# Minibinder design against an alphaproteobacterial amidase

A histidine, with a ring able both to stack and to hydrogen-bond, sits on a helix near the C-terminus of the target, N-acetylmuramoyl-L-alanine amidase from Alphaproteobacteria. The sequence used here may be a single domain of that enzyme.

Target: MIPSILLDIAVLKPRVEMDRRELGQSLSLNVEMIEQGRPNRKGTLISPSYITIHNTSNDHPGADAAAHSRFVRDKGYYLWNGEKLYVSWHYTVDDRRVIKHLPVNEHAIHAGPANRQSIAIEICMHAENDQAAANARATRLVAALMHDLGIPAGNVVPHKHWTGKNCPVLLLSGFEAFRDEAEDIRSSIETSPLETLGEDNLVTREEKDNFGVPDQIAESAEPDDHDSHEKIAESLSEFLENERS

Starting binder, a 94-residue minibinder: SQEAFDDLKIELDDVIFQRRRYKRARRLARRAAGGGEPSEADQAFLAYLKENLLEAIEDYLQAFQDYQRARAGNTDGQPERAAERAARRERRQQ

Here is the predicted structure of the unmutated complex.
Amino acid sequence: MIPSILLDIAVLKPRVEMDRRELGQSLSLNVEMIEQGRPNRKGTLISPSYITIHNTSNDHPGADAAAHSRFVRDKGYYLWNGEKLYVSWHYTVDDRRVIKHLPVNEHAIHAGPANRQSIAIEICMHAENDQAAANARATRLVAALMHDLGIPAGNVVPHKHWTGKNCPVLLLSGFEAFRDEAEDIRSSIETSPLETLGEDNLVTREEKDNFGVPDQIAESAEPDDHDSHEKIAESLSEFLENERS
Amino acid sequence: SQEAFDDLKIELDDVIFQRRRYKRARRLARRAAGGGEPSEADQAFLAYLKENLLEAIEDYLQAFQDYQRARAGNTDGQPERAAERAARRERRQQ
């Protein structure tokens, strides 16, 4: 006879294991990039240490991921008192797909202080959206990004974290549960991020390999080309010291 | 000076290249091992590539010091160190 405590342990031990490749396939990823040089994509390189969650704030019928992709690629701004306020983000998510618009190592215009340190995800909220399915797809996307980039769950934050804006409006009340589910998925991934990186278009090896090593800061503001290289030298000195010790 | 800064940029490009080469090789060795230990040959090759990366970083840091000295008006030894770095860089690229 098997003791009931051993049956309880056996039930708890079986958990959903996730192959990173299958996780990526489940996203239904499309790549529809903002053209380089547009006002909402200047190409400034970043080393993202956060993932910031937004809702699109558009509940009209038809405002799905494809519609937001066309907006961010073709227009990329809102008018405020006659002024263009440029916007951009890395991924749009709805109930059927994820669409990538920016490399993860480029800044986006999405939340002020976050722009130079965070990946930006926009979750659609249009009238016909299966919102539970969209949110579930977003947790899988966040888990894959956390896994591929080594971003901890504590750095998955709402837009509100940066600016106080009530965003993502549909997830703020349950944000901890959203974050916890993404971490549960991430922790179930068996494959090493170094083994799977660059096999799909979610995060390319080129993007990951160019974190924190900007080669486009030659014309920084006065006083100094020197300052970007000083930060790089400090980072590389620490890495070298750790490796040589 | 501009020459020291140009040298600095060259060394940074090599660090980027060696880092990509090392990370790619590490990924391939792990896949070939299928969750086990990489072969002795793969481990030796990874150690070689890691040393190339560390050497490239040391060269970048040396070039950064040359750039700092040049900004302060001192270019003593700079051409010789740049030539030595170039020779090491050539060897790393085969």
């Amino acid at each position: 006879m098997i003791p009931s405590i051993l049956l309880d342990i056996a039930v708890l031990k079986p958990r959903v294991e996730m192959d990173r490749r299958e996780l990526g396939q489940s996203l239904s990823l499309n790549v529809e990039m903002i053209e380089q040089g547009r006002p909402n994509r200047k190409g400034t390189l970043i080393s993202p240490s956060y993932i910031t969650i937004h809702n699109t704030s558009n509940d009209h019928p038809g405002a799905d991921a494809a519609a937001h992709s066309r907006f961010v690629r073709d227009k990329g701004y809102y008018l405020w008192n006659g002024e263009k306020l440029y916007v951009s983000w890395h991924y749009t998510v709805d109930d059927r797909r994820v669409i990538k618009h920016l490399p993860v190592n480029e800044h986006a215009i999405h939340a002020g202080p976050a722009n130079r340190q965070s990946i930006a995800i926009e979750i659609c909220m249009h009238a016909e959206n299966d919102q539970a399915a969209a949110n579930a797809r977003a947790t899988r996307l966040v888990a894959a990004l956390m896994h591929d980039l080594g971003i901890p769950a504590g750095n998955v934050v709402p837009h509100k974290h940066w600016t106080g804006k009530n965003c993502p409006v549909l997830l703020l009340s349950g944000f901890e549960a959203f974050r916890d589910e993404a971490e549960d998925i991430r922790s179930s991934i068996e494959t090493s991020p170094l083994e799977t990186l660059g096999e799909d278009n979610l995060v390319t090896r080129e993007e990951k390999d160019n974190f924190g090593v900007p080669d486009q800061i030659a014309e920084s503001a006065e006083p100094d080309d020197h300052d970007s290289h000083e930060k790089i030298a400090e980072s590389l000195s620490e890495f070298l010291e750790n490796e040589r010790s | 000076s501009q020459e020291a800064f140009d040298d600095l940029k060259i060394e940074l490009d090599d660090v980027i290249f060696q880092r990509r080469r090392y990370k790619r090789a590490r990924r391939l060795a792990r896949r070939a091992a299928g969750g086990g230990e990489p072969s002795e040959a793969d481990q030796a090759f990874l150690a070689y590539l890691k040393e190339n990366l560390l050497e490239a970083i040391e060269d970048y840091l040396q070039a950064f010091q040359d750039y700092q000295r040049a900004r302060a008006g001192n270019t003593d030894g700079q051409p010789e160190r740049a030539a030595e770095r170039a020779a090491r860089r050539e060897r790393r690229q085969q």

All structures here are models, so every effect on binding is a prediction rather than a measurement. Each design mutates the parent sequence, meaning the best binder up to that point. The starting binder has no reliable placement on the target.

## 1. R71H

When introduced into the binder, R71H has essentially no predicted effect on binding. It replaces a long cation on helix 2 with a compact ring, but neither version docks reliably, leaving no contacts to compare. The parent keeps Arg71.

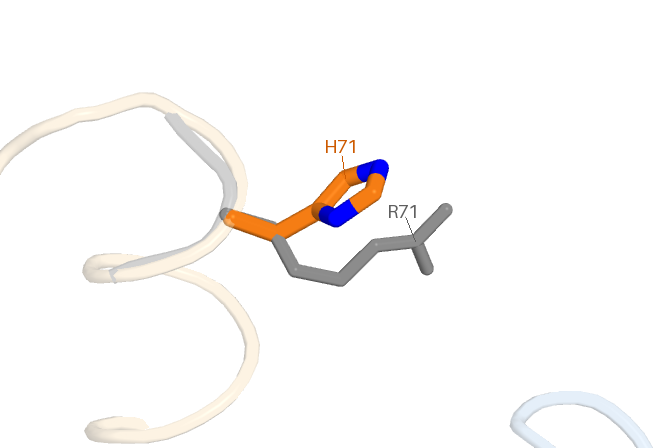
R71H, with the old side chain in gray and the new in orange; target residues are blue in close-ups, but none is near enough to draw here. The close-ups each come from a single predicted structure, whose polar contacts are dashed; the text goes by what most predictions agree on, which may be fewer bonds.

## 2. Q68R

In silico, the Q68R variant's affinity is on par with the parent's. Adding a positive charge to helix 2 leaves the binder's placement as uncertain as before, and Gln68 stays.

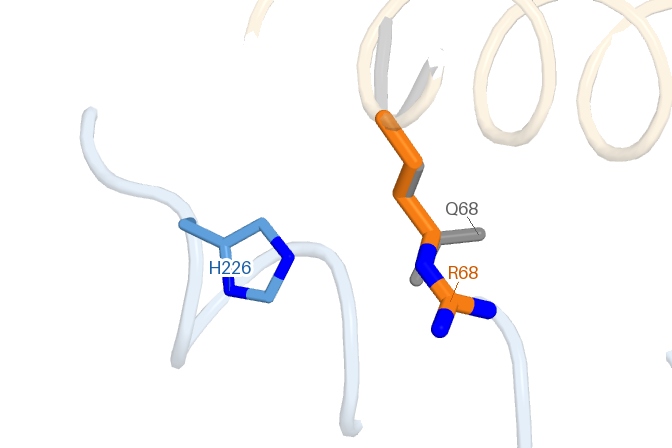
Q68R with the target's His226.

## 3. R31E

Predicted engagement of the target by the R31E variant is about unchanged. The mutation reverses a charge on helix 1, but the glutamate finds no consistent partner on the target. It is not kept.

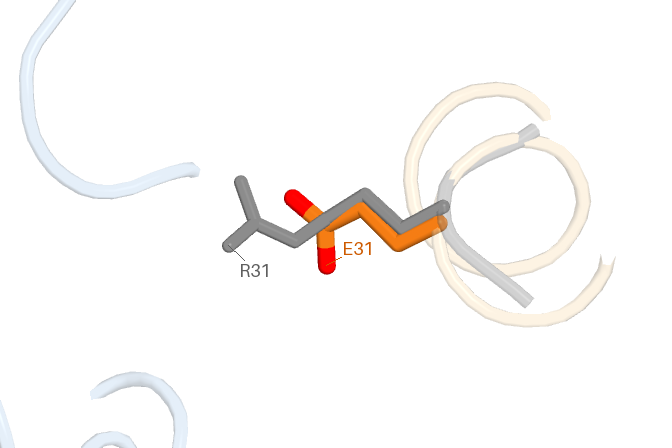
R31E, with no target residue close enough to show.

## 4. K9R

The computed verdict on K9R is that binding holds steady. This helix 1 mutation preserves the charge, and the arginine only grazes the target's Pro223, Asp224 and His229, probably too lightly to matter. Lys9 remains.

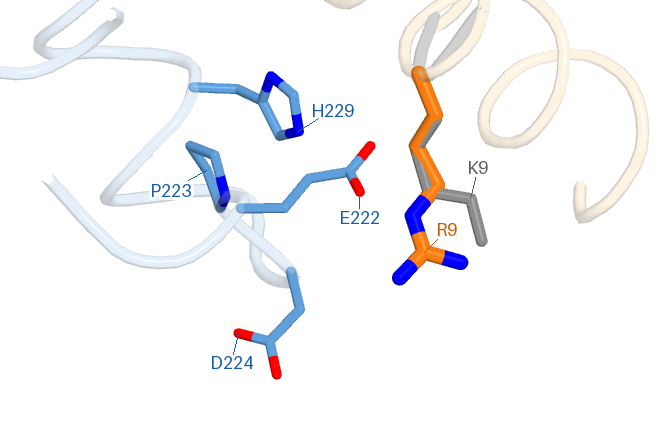
K9R beside target residues Glu222, Pro223, Asp224 and His229.

## 5. R19N

The predicted affinity conferred by R19N exceeds that of the parent. Helix 1 trades a long, charged side chain for a short, neutral amide. The parent has no dependable pose and Asn19 makes no lasting contact with the target, so contacts do not explain the gain. R19N is carried forward.

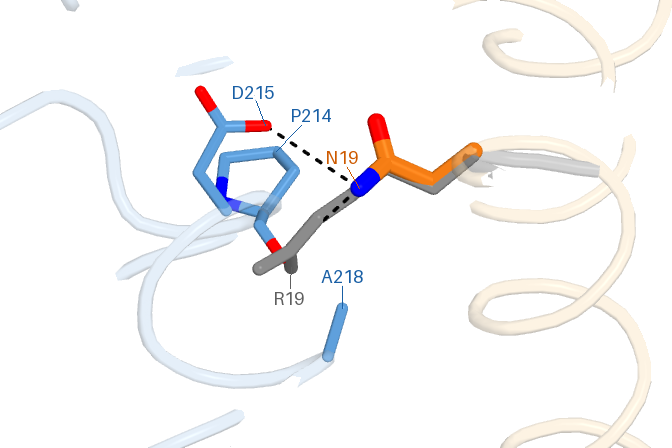
R19N near the target's Pro214, Asp215 and Ala218.

## 6. K23E, R30Q and Y67D

Introduced together, K23E, R30Q and Y67D improve predicted binding. On helix 1, Lys23 forms a salt bridge with the target's Asp215, whereas Glu23 rests against Leu45. Position 30 exchanges a glancing contact with the target's Ser49 for equally light ones with Gln36 and Glu106. On helix 2, Tyr67 lies against the target's His226, and Asp67 hydrogen-bonds to it instead.

The whole binder shifts. Its Phe5, Leu12 and Arg26 now meet His226, His229 and Leu45, respectively, while Phe64 loses contact with His226 and Arg71 loses its hydrogen bond there. The new register may matter more than any single mutation, and all three enter the parent sequence.

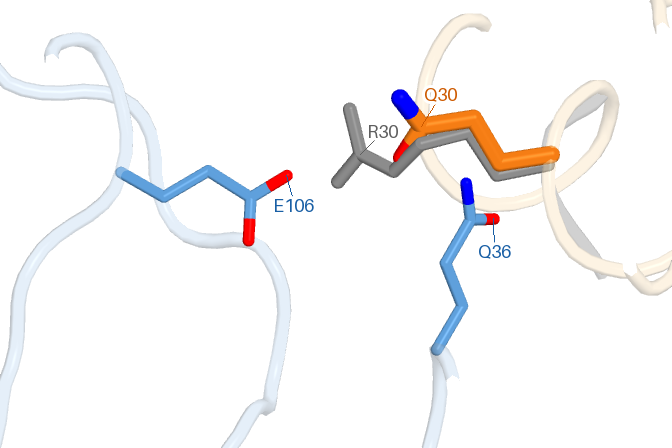
R30Q with target residues Gln36 and Glu106.

## 7. Y60A

In silico, the Y60A variant's affinity falls far below the parent's. Tyr60, on helix 2, hydrogen-bonds to both the backbone and side chain of the target's His229 and lies across Ile232, Ala233 and Leu236. Alanine offers neither the ring nor the hydroxyl, and the binder no longer docks reliably. Tyr60 appears to be an anchor and is retained.

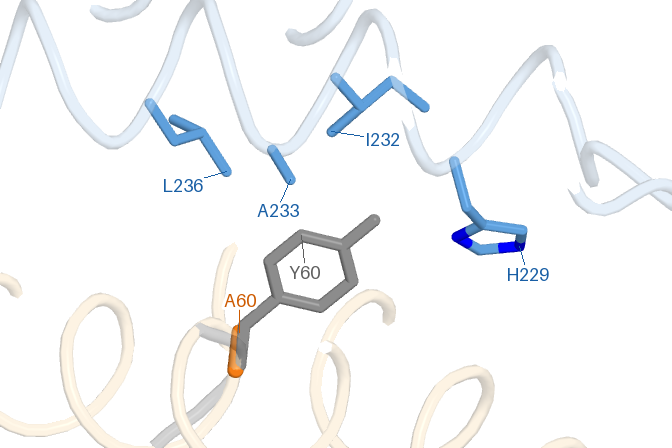
Y60A overlaid on the parent's pose, with the target's His229, Ile232, Ala233 and Leu236.

## 8. E23M

Modelled engagement of the target by the E23M variant stays much the same. Glutamate and methionine both lean on the target's Leu45, which suggests that their aliphatic portions make this contact and that a negative charge is not required. The parent keeps Glu23.

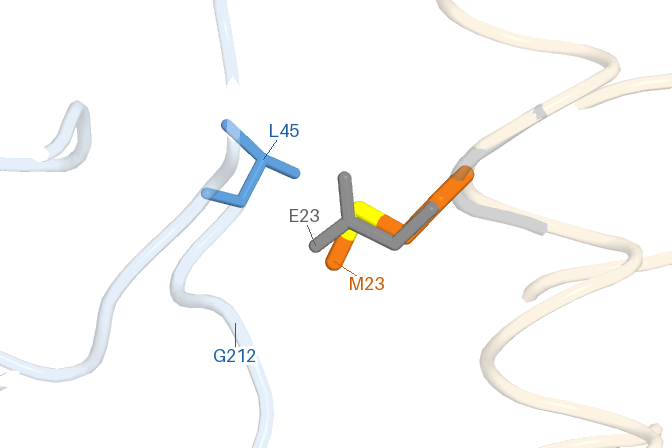
E23M next to the target's Leu45 and Gly212.

## 9. I57W

The computed verdict on I57W is much weaker binding. Ile57, on helix 2, nestles among the target's Leu236, Phe239 and Leu240, and no trustworthy pose survives its replacement. Tryptophan is also hydrophobic, so the likely problem is size: an indole may not fit between the closely paired helices. Ile57 stays.

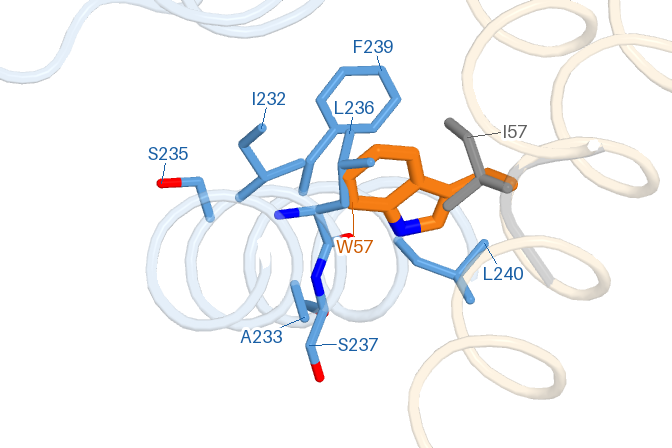
I57W overlaid on the parent's pose, with target residues including Leu236, Phe239 and Leu240.

## 10. L53D, Y60V and R71K

The predicted affinity conferred by L53D, Y60V and R71K trails the parent's by a wide margin. In the parent's helix 2, Leu53 touches the target's Val213, Tyr60 holds His229 and its neighbors, and Arg71 lies against His226. The variant has no settled placement. Losing the tyrosine could suffice, as in design 7, though an acid beside Val213 may add to the cost. None is kept.

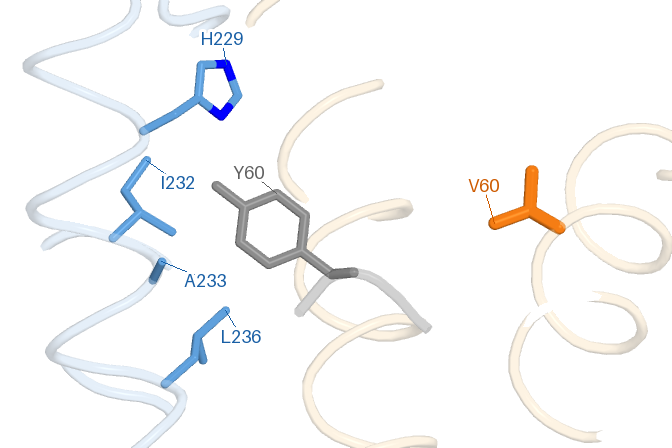
Y60V overlaid on the parent's pose, with the target's His229, Ile232, Ala233 and Leu236.

## 11. K9Q, N19M and E23K

When introduced into helix 1, K9Q, N19M and E23K impair predicted binding. Lys9's salt bridge with the target's Asp224 gives way to a hydrogen bond from Gln9 to the Pro223 backbone. Met19 touches Val213 as Asn19 does, while position 23 leaves Leu45 and only brushes Phe211.

The pose moves, separating the binder's Arg26 from Leu45 and its Leu61 from Leu236. The cost cannot be assigned to one mutation, and the parent is unchanged.

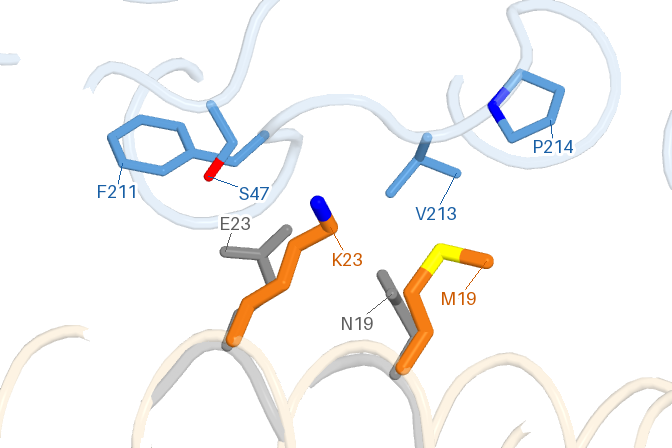
E23K and N19M near the target's Ser47, Phe211, Val213 and Pro214.

## 12. R26W

In silico, the R26W variant's affinity improves greatly over the parent's. Arg26, on helix 1, contacts only the target's Leu45. Trp26 keeps that contact, spreads across Pro103, Asn105, Glu106, Glu206 and Asn210, and hydrogen-bonds to Glu106. A broad, rigid ring with an NH donor seems well suited to this partly polar site, formed mostly by loops.

Nearby, the binder's Asn19 gains a hydrogen bond to the Val213 backbone, and its Tyr22 bonds to the Asp209 backbone and settles against Asn210. R26W is carried forward.

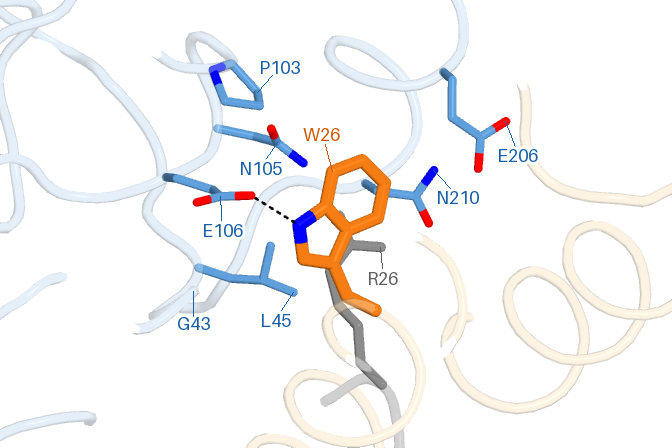
R26W among the target's Gly43, Leu45, Pro103, Asn105, Glu106, Glu206 and Asn210.

## 13. E51D, L53K and L54F

Predicted engagement by the E51D, L53K and L54F variant wanes sharply. In the parent's helix 2, Glu51 forms a salt bridge with the target's Arg244, Leu53 touches Val213, and Leu54 fits against Leu240, Glu243 and Arg244. The variant cannot be placed with confidence. A shorter acid, a charge beside valine and a bulkier ring could each contribute, and all are discarded.

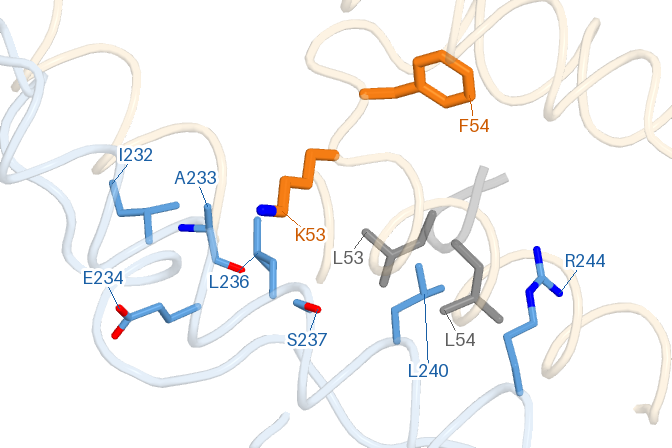
L54F and L53K overlaid on the parent's pose, with target residues including Leu236, Leu240 and Arg244.

## 14. Y22F, E23K and W26R

The computed verdict on Y22F, E23K and W26R is far poorer binding. Without a hydroxyl, Phe22 loses the hydrogen bonds to the target's Asp209 backbone and Asn210, leaves Leu45 and only skims Asn210. Lys23 gives up contact with Thr44 and Leu45, including a hydrogen bond to the Leu45 backbone, and just reaches Val213. Arg26 retains only Leu45.

The binder's Gln30 also releases Gln36 and Arg41, and its Pro38 leaves Glu206. Undoing design 12 probably accounts for much of the drop, with the other mutations' shares unknown. The parent stands.

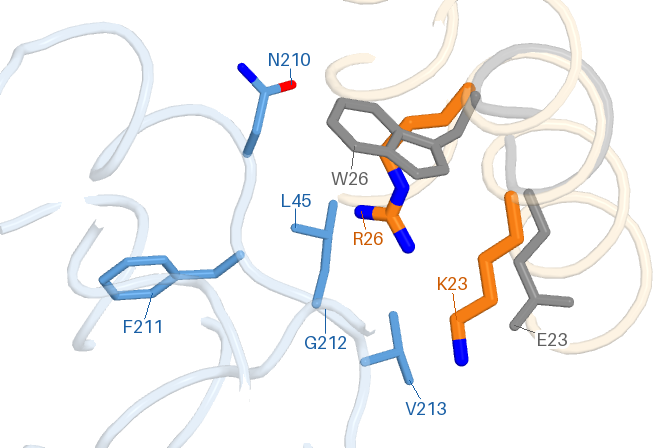
W26R and E23K with the target's Leu45, Asn210, Phe211, Gly212 and Val213.

## 15. L8I

The predicted affinity conferred by L8I trails that of the parent. Either isomer on helix 1 touches the target's His229, but with isoleucine the binder's Phe5 loses His226 and Leu12 loses His229, while Phe64 gains His226. Branching closer to the backbone may nudge this end of the helix out of position. Leu8 stays.

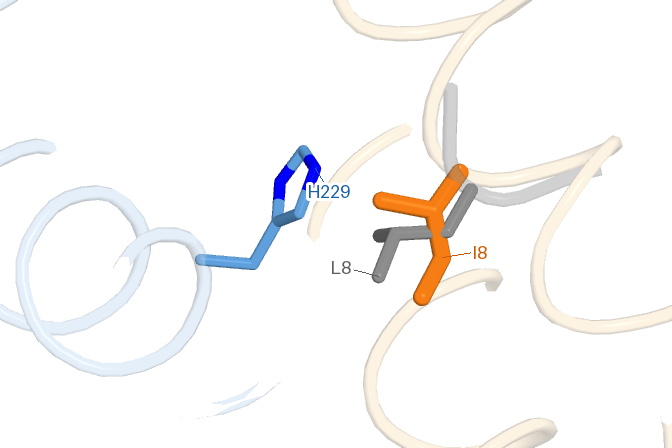
L8I against the target's His229.

## 16. L46F, E58V and L61F

Together in helix 2, L46F, E58V and L61F severely impair predicted binding. In the parent, Leu46 scarcely reaches the target's Asn210, Glu58 lies along Leu240 and pairs with Arg244, and Leu61 meets Ala233, Leu236 and Ser237. The variant lacks a credible pose. Loss of the salt bridge and crowding at position 61 are plausible causes, but neither is tested alone. None is adopted.

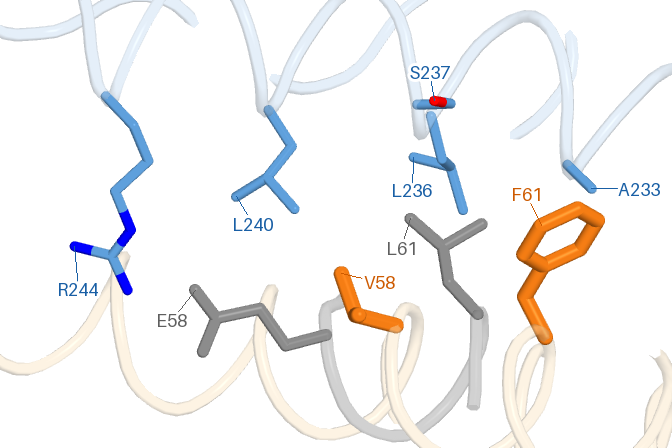
L61F and E58V overlaid on the parent's pose, with the target's Ala233, Leu236, Ser237, Leu240 and Arg244.

## 17. F5N, Q30L and L54E

In silico, affinity of the F5N, Q30L and L54E variant declines steeply from the parent's. Phe5 covers the target's Asp224, Asp225, His226 and His229, while Gln30 touches Gln36 and hydrogen-bonds to Arg41. The mutations remove that ring and that amide, and put an acid where Leu54 meets Leu240 and Glu243. No reliable pose remains, and the separate effects are unresolved. All three are dropped.

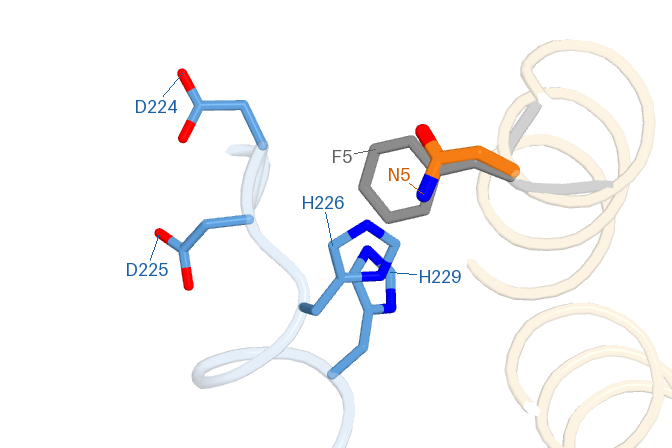
F5N overlaid on the parent's pose, with the target's Asp224, Asp225, His226 and His229.

## 18. N19M

Modelled engagement of the target by the N19M variant weakens. Met19 still touches the target's Val213 and extends to Ile217, but cannot reproduce asparagine's hydrogen bond to the Val213 backbone. The binder's Tyr22 also loses its bond to the Asp209 backbone and Leu53 leaves Val213, although Gln43 gains contact with Glu206. Hydrogen bonding to this stretch seems worth more than extra nonpolar contact, and Asn19 is retained.

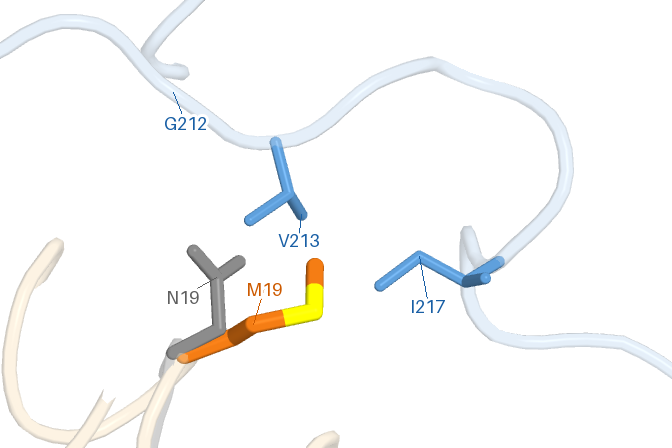
N19M beside the target's Gly212, Val213 and Ile217.

## The resulting binder

Design 12 is the best overall, carrying R19N, K23E, R26W, R30Q and Y67D. It is predicted to bind far better than the starting sequence, with a confidently modelled interface.

Final binder: SQEAFDDLKIELDDVIFQNRRYERAWRLAQRAAGGGEPSEADQAFLAYLKENLLEAIEDYLQAFQDDQRARAGNTDGQPERAAERAARRERRQQ

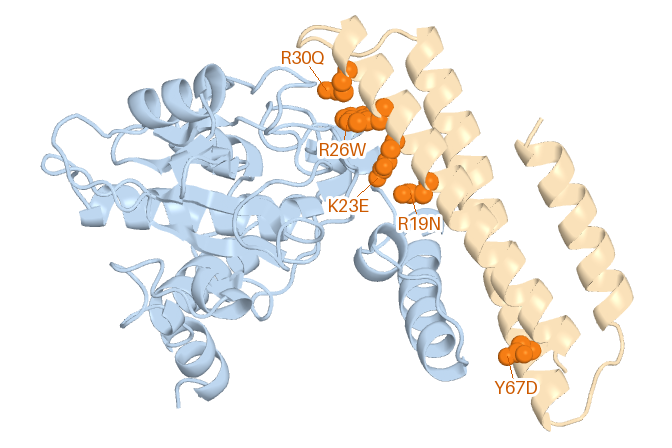
The final complex, with the target in pale blue, the binder in pale orange and the side chains that differ from the start as orange spheres.

## What this target wants

Along binder helix 1, the predictions favor tryptophan at 26, covering the target's Leu45 and Pro103 and hydrogen-bonding to Glu106. They also favor a short amide at 19 for the Val213 backbone, and leucine over isoleucine at 8, against His229. Position 23 tolerated glutamate or methionine before Trp26 was added. Phe5, Tyr22 and Gln30 contribute modelled contacts but are changed only in combinations.

Along binder helix 2, the predictions favor tyrosine at 60 for the target's His229 and a modest aliphatic residue at 57 for Leu236, Phe239 and Leu240. Leucines at 53, 54 and 61 extend that surface, with Glu51 and Glu58 pairing with Arg244 and Asp67 bonding to His226, although their individual value is untested.

The predictions argue against shrinking Tyr60, putting tryptophan at 57 or making position 19 nonpolar. Less certainly, they disfavor charges in place of Leu53 or Leu54 and lysine at 23. Bulk appears to help at the loop site around Leu45 and to hurt where binder and target helices already fit closely.